# Exploring a minibinder for pyridoxamine 5'-phosphate oxidase

The target is pyridoxamine 5'-phosphate oxidase from Pseudomonadota.

Target sequence: MKIHPNSSWSKDEIFNYLDQATTPIRISCTDDDGYPVICSLWFIHQDGVLWAASHRNSYIIKALKNNPKTGFEVATNEYPYHGVRGKADITLLEDSSVNILEKVITKYLQGSNKKLSNWLLSRKKDEYAIRICPISINAWDFSKRMVRD

Starting binder: SITEERIASEDDGDQRFELVLRRRNGTDDSYYDQLVLVMTDANGNRFEMVIMDDVPVEEVEEFFS

Folding the sequences together gives this model.
């Protein structure tokens, strides 16, 4: 994994951001006509690798089977704007999907919304784990140039 | 055109989560085009995550019956 020389954050700051972020990851895939398509997923970070899960019938799984390369971004939706973006190789795994799905649900729902969590987990055996292995990564942070009030 | 049907929602004070079924005009009556989780944060920012495409109607009825 290469960190861009102009990155606003160090490797440790990037990993901490990815560990703490509760906004979804946005990843790209390529449709049958060659156009990029953006999908949002819940994700977790483990030692420089990003993990998500999606149902085997989802469009993102079909597209990534055809082209296992992605661009990604994890960023704030609020001012001041900052985040992490890069490009990655994808591996799809069936045998890790239950563990990854449980971890993303725990991260994003934080033990609340038990009906929603149970609904999502009731589908766990039909999930792929999506292993997102960054080739390059860059952090951008406009906080010092954007001041509230 | 797209029609939407909200089939579940939960609110934890900081965020609202909704499960939404979407159907495009012309889709076979036995399927929905998408099942989507819609997340709205305390500031009103809306995020969508597609859970499943080509959702059989019987799977929805089985879960929510």
């Amino acid at each position: 994994m290469k960190i861009h020389p102009n990155s606003s954050w160090s490797k440790d700051e990037i990993f901490n951001y990815l560990d703490q972020a509760t906004t979804p990851i946005r990843i790209s895939c390529t449709d049958d006509d060659g156009y990029p398509v953006i999908c949002s997923l819940w994700f977790i970070h483990q030692d420089g690798v990003l993990w998500a899960a999606s149902h085997r019938n989802s469009y993102i799984i079909k597209a990534l089977k055809n082209n296992p390369k992605t661009g990604f971004e994890v960023a704030t939706n609020e001012y001041p704007y900052h985040g992490v973006r890069g490009k990655a190789d994808i591996t799809l795994l069936e045998d890790s999907s239950v563990n990854i799905l449980e971890k993303v649900i725990t991260k994003y729902l934080q033990g609340s919304n038990k009906k929603l969590s149970n609904w999502l987990l009731s589908r766990k055996k039909d999930e792929y784990a999506i292993r997102i292995c960054p080739i390059s990564i860059n952090a951008w942070d406009f906080s010092k140039r954007m001041v509230r009030d | 055109s797209i029609t939407e049907e909200r089939i579940a929602s939960e609110d934890d004070g900081d965020q609202r989560f909704e499960l939404v079924l979407r159907r495009r005009n012309g889709t076979d009556d036995s399927y929905y085009d998408q099942l989507v989780l819609v997340m709205t944060d305390a500031n009103g920012n809306r995020f969508e995550m597609v859970i499943m495409d080509d959702v059989p109607v019987e799977e929805v009825e089985e879960f929510f019956s």

All structures and binding changes here are computed predictions, not experimental observations.

## Asp53→Lys

What happens when the charge at binder position 53 is reversed? Predicted binding is reduced. Asp53 lies against the target's Ser58 and Tyr59 and hydrogen-bonds to the Tyr59 backbone. With lysine, the model cannot place the binder reliably, so the reason is uncertain, though a long, positive side chain probably cannot reproduce that bond.

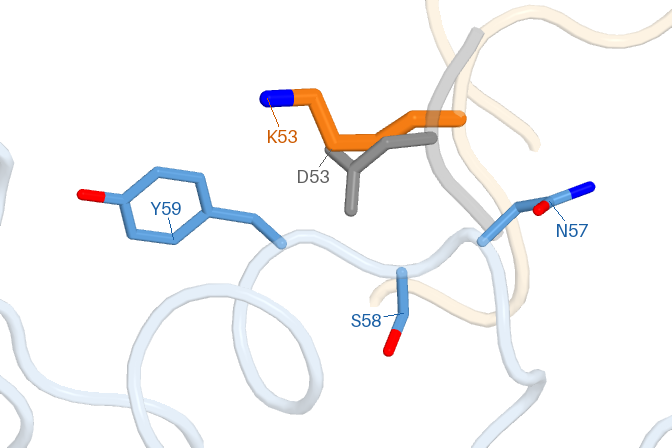
Asp53→Lys near target Asn57, Ser58 and Tyr59, with the old side chain gray, the new one orange and target residues blue. Only one of the repeated predictions is pictured each time, with dashes for its possible hydrogen bonds; the text follows the consensus of the predictions, so the two can differ.

## Met39→Leu

How does a branched hydrophobic residue fare in the binder's third strand? Predicted binding is essentially unchanged. Met39 rests on the target's Trp42, whereas leucine finds no stable partner, which suggests that the methionine contributes little. The starting design stays in place.

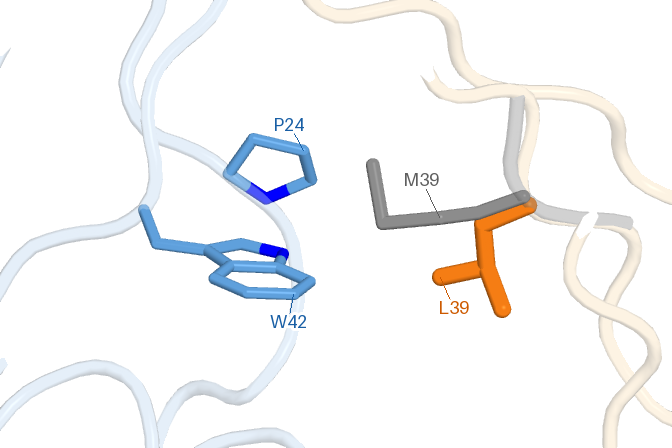
Met39→Leu with target Pro24 and Trp42.

## Met52→Glu

Does an acid suit position 52, in the binder's fourth strand? Predicted binding is improved, and this becomes the best design so far. Methionine only leans on the target's His55. Glutamate keeps that contact, hydrogen-bonds to Asn57 and forms a salt bridge with Arg123. Matching these polar neighbors seems to outweigh the loss of a salt bridge between binder Asp54 and target Lys62.

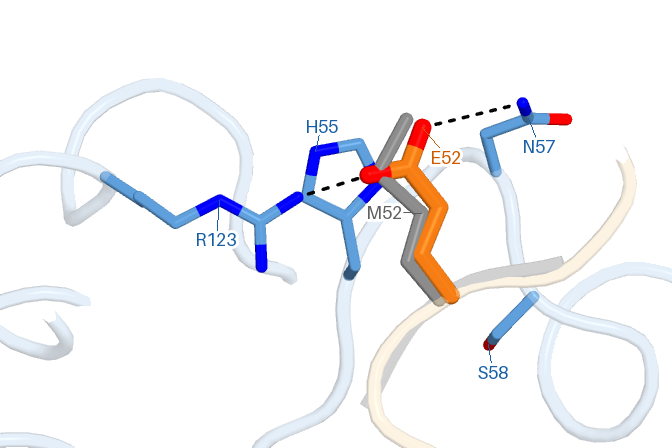
Met52→Glu among target His55, Asn57, Ser58 and Arg123.

## Asn43→Thr

What does threonine do in place of this binder loop asparagine? Predicted binding stays about level, so Asn43 remains. Asparagine hydrogen-bonds to the target's Glu78, which threonine only grazes. The bond may be worth little because water can satisfy such polar groups about as well.

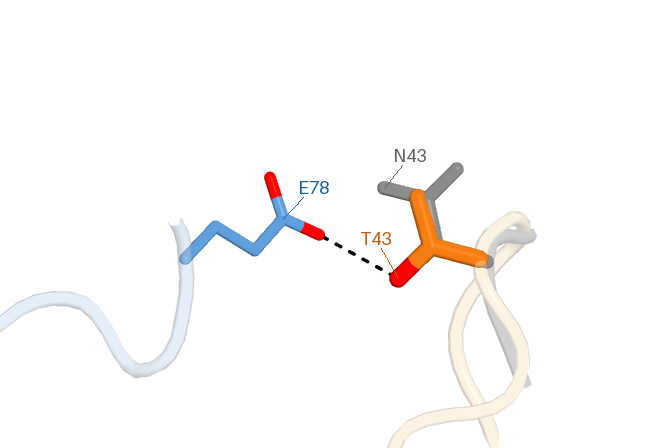
Asn43→Thr beside target Glu78.

## Glu10→His

How does histidine compare with glutamate in the binder's first strand? The two score about alike, and Glu10 stays. Glutamate hydrogen-bonds to the backbone of target Lys115 and Leu116, while histidine bonds to the backbone of Ser112. Both touch Asn113, so one polar anchor apparently substitutes for another.

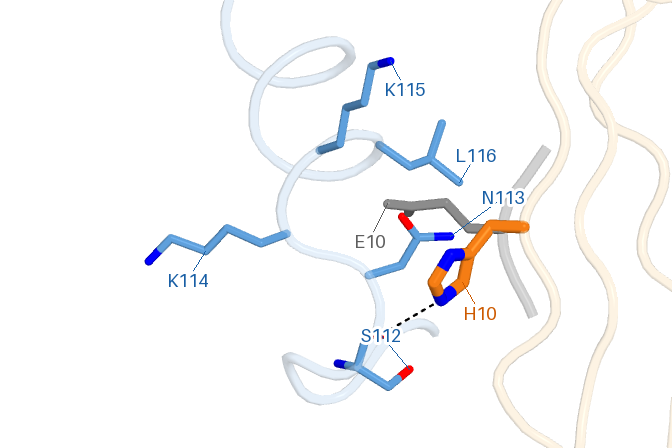
Glu10→His alongside target Ser112 through Leu116.

## Phe47→Trp

What comes of a larger ring at binder position 47? Predicted binding is stronger, and Trp47 is carried forward. Phenylalanine in this fourth-strand position lies on the target's Pro24, Arg26 and Asn77. Tryptophan holds these and also reaches Thr23. Its broader face probably covers the patch more fully, although binder Ile51 slips off target Trp119.

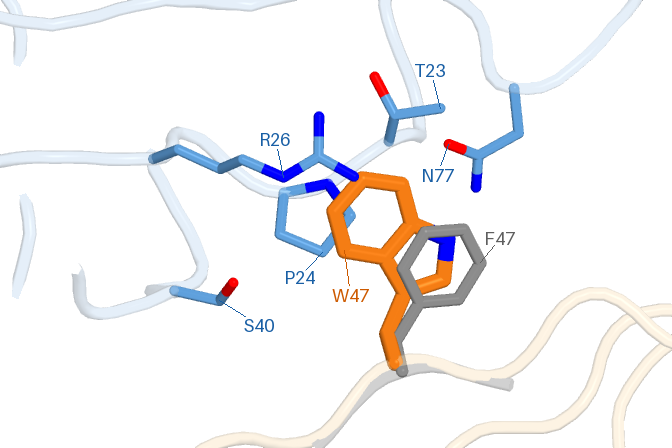
Phe47→Trp against target Thr23, Pro24, Arg26, Ser40 and Asn77.

## Met49→Ile

Does a stiffer side chain matter two places along the same binder strand? Predicted binding hardly moves, and Met49 is retained. Methionine sits on the target's Leu41 and Trp42. Isoleucine does too and adds Ser40, so either seems to supply adequate hydrophobic cover.

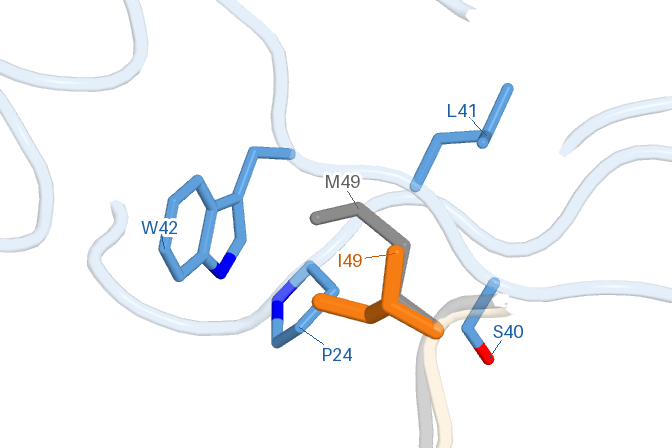
Met49→Ile with target Pro24, Ser40, Leu41 and Trp42.

## Asp12→Trp

How does tryptophan fare in the binder loop after the first strand? It scores far below the best design so far. Asp12 touches the target's Ser112, while tryptophan hydrogen-bonds to that serine and spreads onto Leu109 and Gln110. However, binder Glu10 loses its bond to target Leu116, and binder Phe17 leaves Asn113 and Leu116. The added bulk may pry these neighbors away.

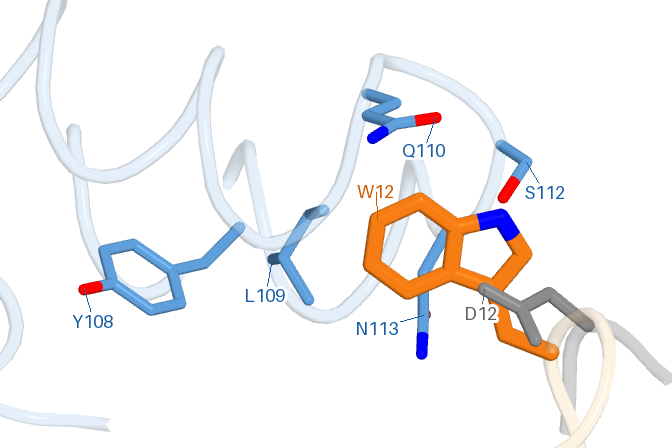
Asp12→Trp near target Tyr108, Leu109, Gln110, Ser112 and Asn113.

## Asp53→Ser

What about a small, neutral side chain at binder position 53? Predicted binding is much weaker. In the best design so far, Asp53 pairs backbone to backbone with the target's Asn57, rests on Ser58 and Tyr59, and hydrogen-bonds to the Tyr59 backbone. Serine only brushes these residues, and binder Trp47 loses target Arg26 and Asn77. Together with the lysine result, this suggests that the short carboxylate anchors the strand.

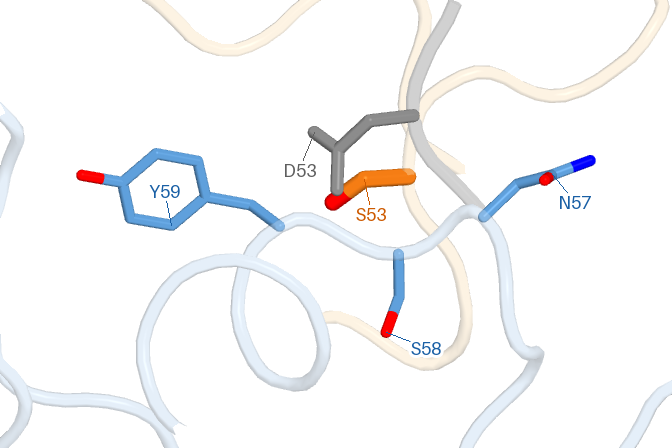
Asp53→Ser beside target Asn57, Ser58 and Tyr59.

## Asp12→Glu

What if binder residue 12 keeps its charge but grows by one carbon? Predicted binding is greatly reduced, so aspartate stays. Glutamate gives up the contact with target Ser112 and merely skims Leu109 and Gln110. As with tryptophan, binder Phe17 loses target Asn113, hinting that a longer side chain unsettles this region.

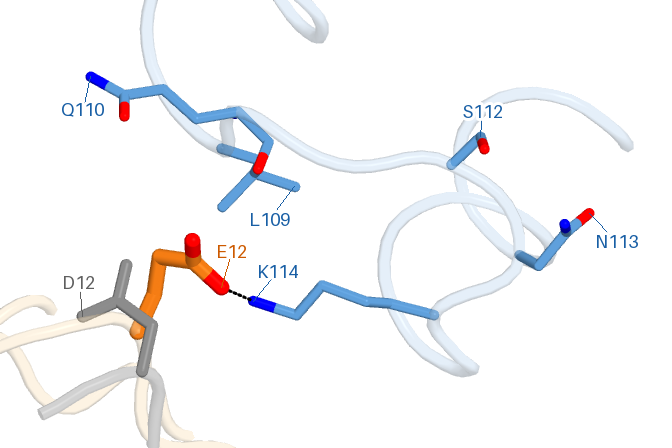
Asp12→Glu near target Leu109, Gln110, Ser112, Asn113 and Lys114.

## Asp12→Asn

And if the same binder residue keeps its size but loses its charge? Predicted binding is about the same, and Asp12 remains. Asparagine meets target Ser112 more lightly than aspartate does and grazes Asn113, while binder Glu10 gains a hydrogen bond to Asn113. Across these replacements, size appears to matter more than charge.

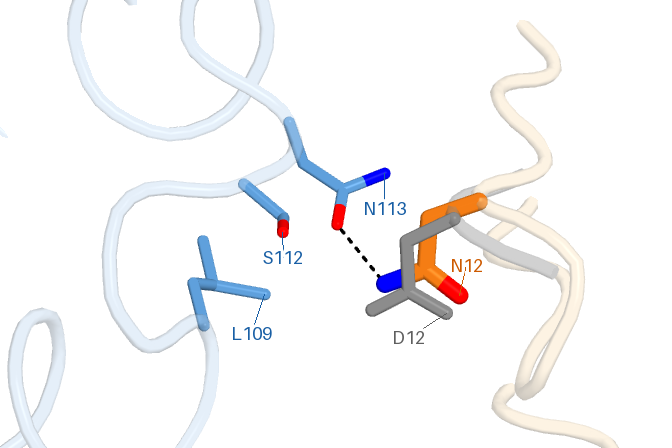
Asp12→Asn with target Leu109, Ser112 and Asn113.

## Ile51→Val

What is the effect of removing one carbon from binder Ile51, in the fourth strand? The design scores well below the best design so far, and isoleucine is kept. Both residues make only glancing contact with the target's His55, Ser58, Leu120 and Arg123, and valine also brushes Trp119, so local contacts do not explain the drop. Binder Glu10 and Phe17 lose target Leu116, and binder Trp47 loses Arg26, which may reflect a shift in how the whole sheet sits.

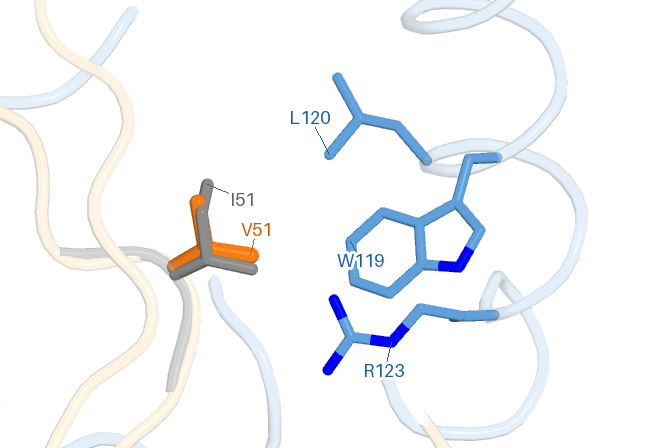
Ile51→Val near target Trp119, Leu120 and Arg123.

## Phe17→Trp

How does a larger aromatic residue sit in the binder's second strand? Predicted binding improves, and Trp17 joins the best design so far. Like phenylalanine, it contacts the target's Asn113 and Leu116, but it trades Trp42 and Leu109 for Lys115. Binder Asp12 gains a hydrogen bond to the Asn113 backbone, and binder Phe64 reaches Lys115. Meanwhile, binder Trp47 moves from target Thr23, Arg26 and Asn77 onto Trp42. A closer fit around Asn113 and Lys115 plausibly outweighs those losses.

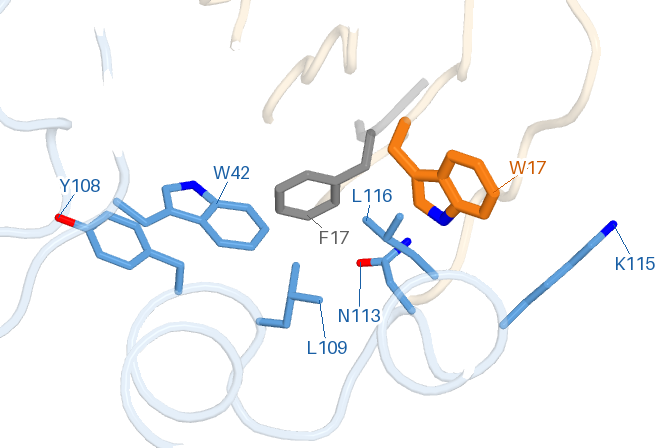
Phe17→Trp with target Trp42, Tyr108, Leu109, Asn113, Lys115 and Leu116.

## Met39→Trp

What does an aromatic side chain do at binder position 39? This design scores above the previous best and replaces it. Methionine by now only grazes the target's Leu109 and Leu116, whereas tryptophan nestles against Pro24, Trp42 and Tyr108. Binder Trp47 also leaves target Trp42 and returns to Thr23, Arg26 and Asn77. The large ring probably fills a hydrophobic space that neither methionine nor leucine spans.

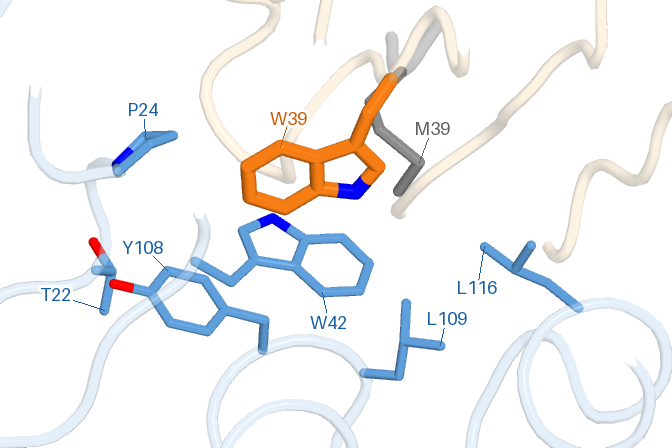
Met39→Trp among target Thr22, Pro24, Trp42, Tyr108, Leu109 and Leu116.

## Glu52→Ala

What happens when binder Glu52 is trimmed to a methyl group? Predicted binding is far weaker, so glutamate stays. Alanine loses the contact with target His55, the hydrogen bond to Asn57 and the salt bridge to Arg123, which it scarcely reaches. Binder Glu10 also lets go of target Lys115 and Leu116. With the earlier methionine comparison, this points to a site that favors both reach and negative charge.

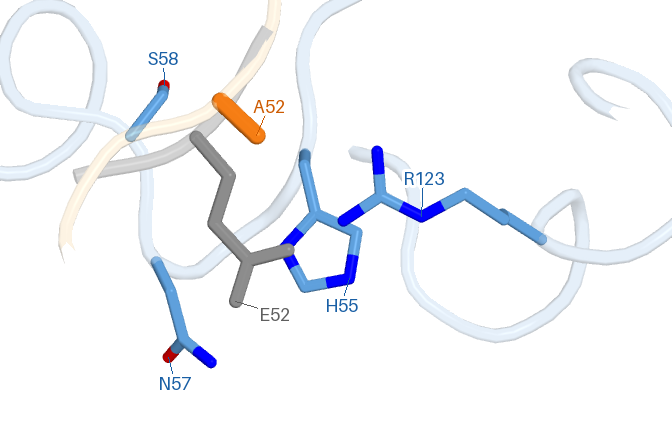
Glu52→Ala among target His55, Asn57, Ser58 and Arg123.

## Met49→Leu

How does leucine compare with methionine at binder position 49? Predicted binding is effectively unchanged, and Met49 stays. Both cover the target's Ser40, Leu41 and Trp42. As with isoleucine, the exact shape of a medium hydrophobic side chain seems unimportant here.

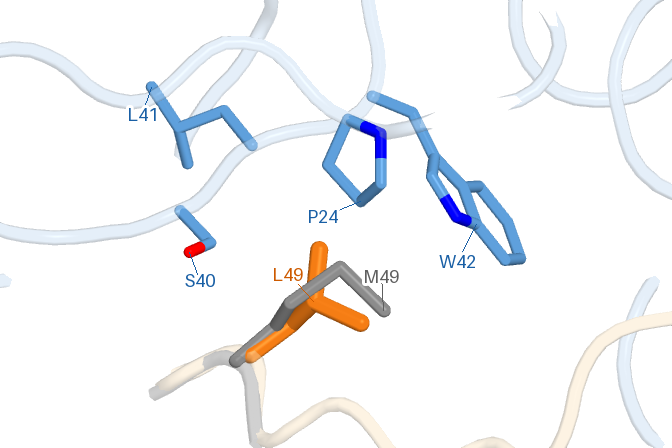
Met49→Leu with target Pro24, Ser40, Leu41 and Trp42.

## The resulting design

The best design overall carries Phe17→Trp + Met39→Trp + Phe47→Trp + Met52→Glu. Its predicted binding is much stronger than that of the starting design, and its interface is modelled with confidence.

Final binder: SITEERIASEDDGDQRWELVLRRRNGTDDSYYDQLVLVWTDANGNRWEMVIEDDVPVEEVEEFFS

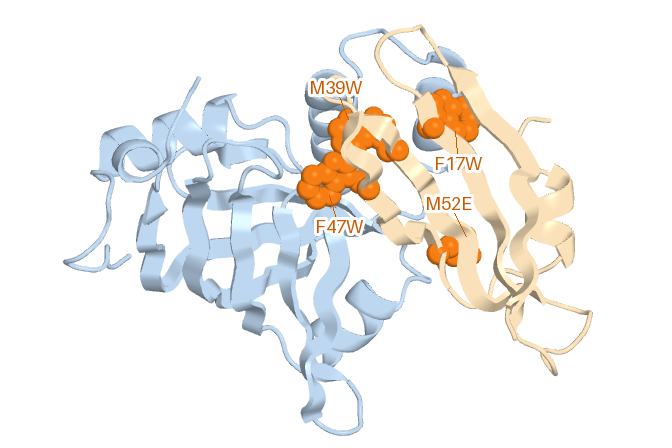
The whole final complex, with the target pale blue, the binder pale orange and the side chains that differ from the start as orange spheres.

## What this target wants from a binder

The predictions favor broad aromatic side chains on the binder's sheet: Trp17 against target Asn113, Lys115 and Leu116; Trp39 against Pro24, Trp42 and Tyr108; and Trp47 against Thr23, Pro24, Arg26 and Asn77. Binder Leu19, Leu35, Phe63 and Phe64 cover target Trp119, and binder Leu37 meets Trp42 and Leu116, though these positions are untested.

The predictions also favor a pair of acids in the fourth strand. Binder Glu52 engages target His55, Asn57 and Arg123, while binder Asp53 hydrogen-bonds to the backbone of target Tyr59. Binder position 12 suits a short polar residue, aspartate or asparagine, and position 51 prefers isoleucine to valine.

There is more freedom elsewhere in the binder, with methionine, isoleucine or leucine at 49, glutamate or histidine at 10, and asparagine or threonine at 43. The changes to avoid, according to the predictions, are lengthening residue 12, shortening residue 51 and removing the acid at 52 or 53.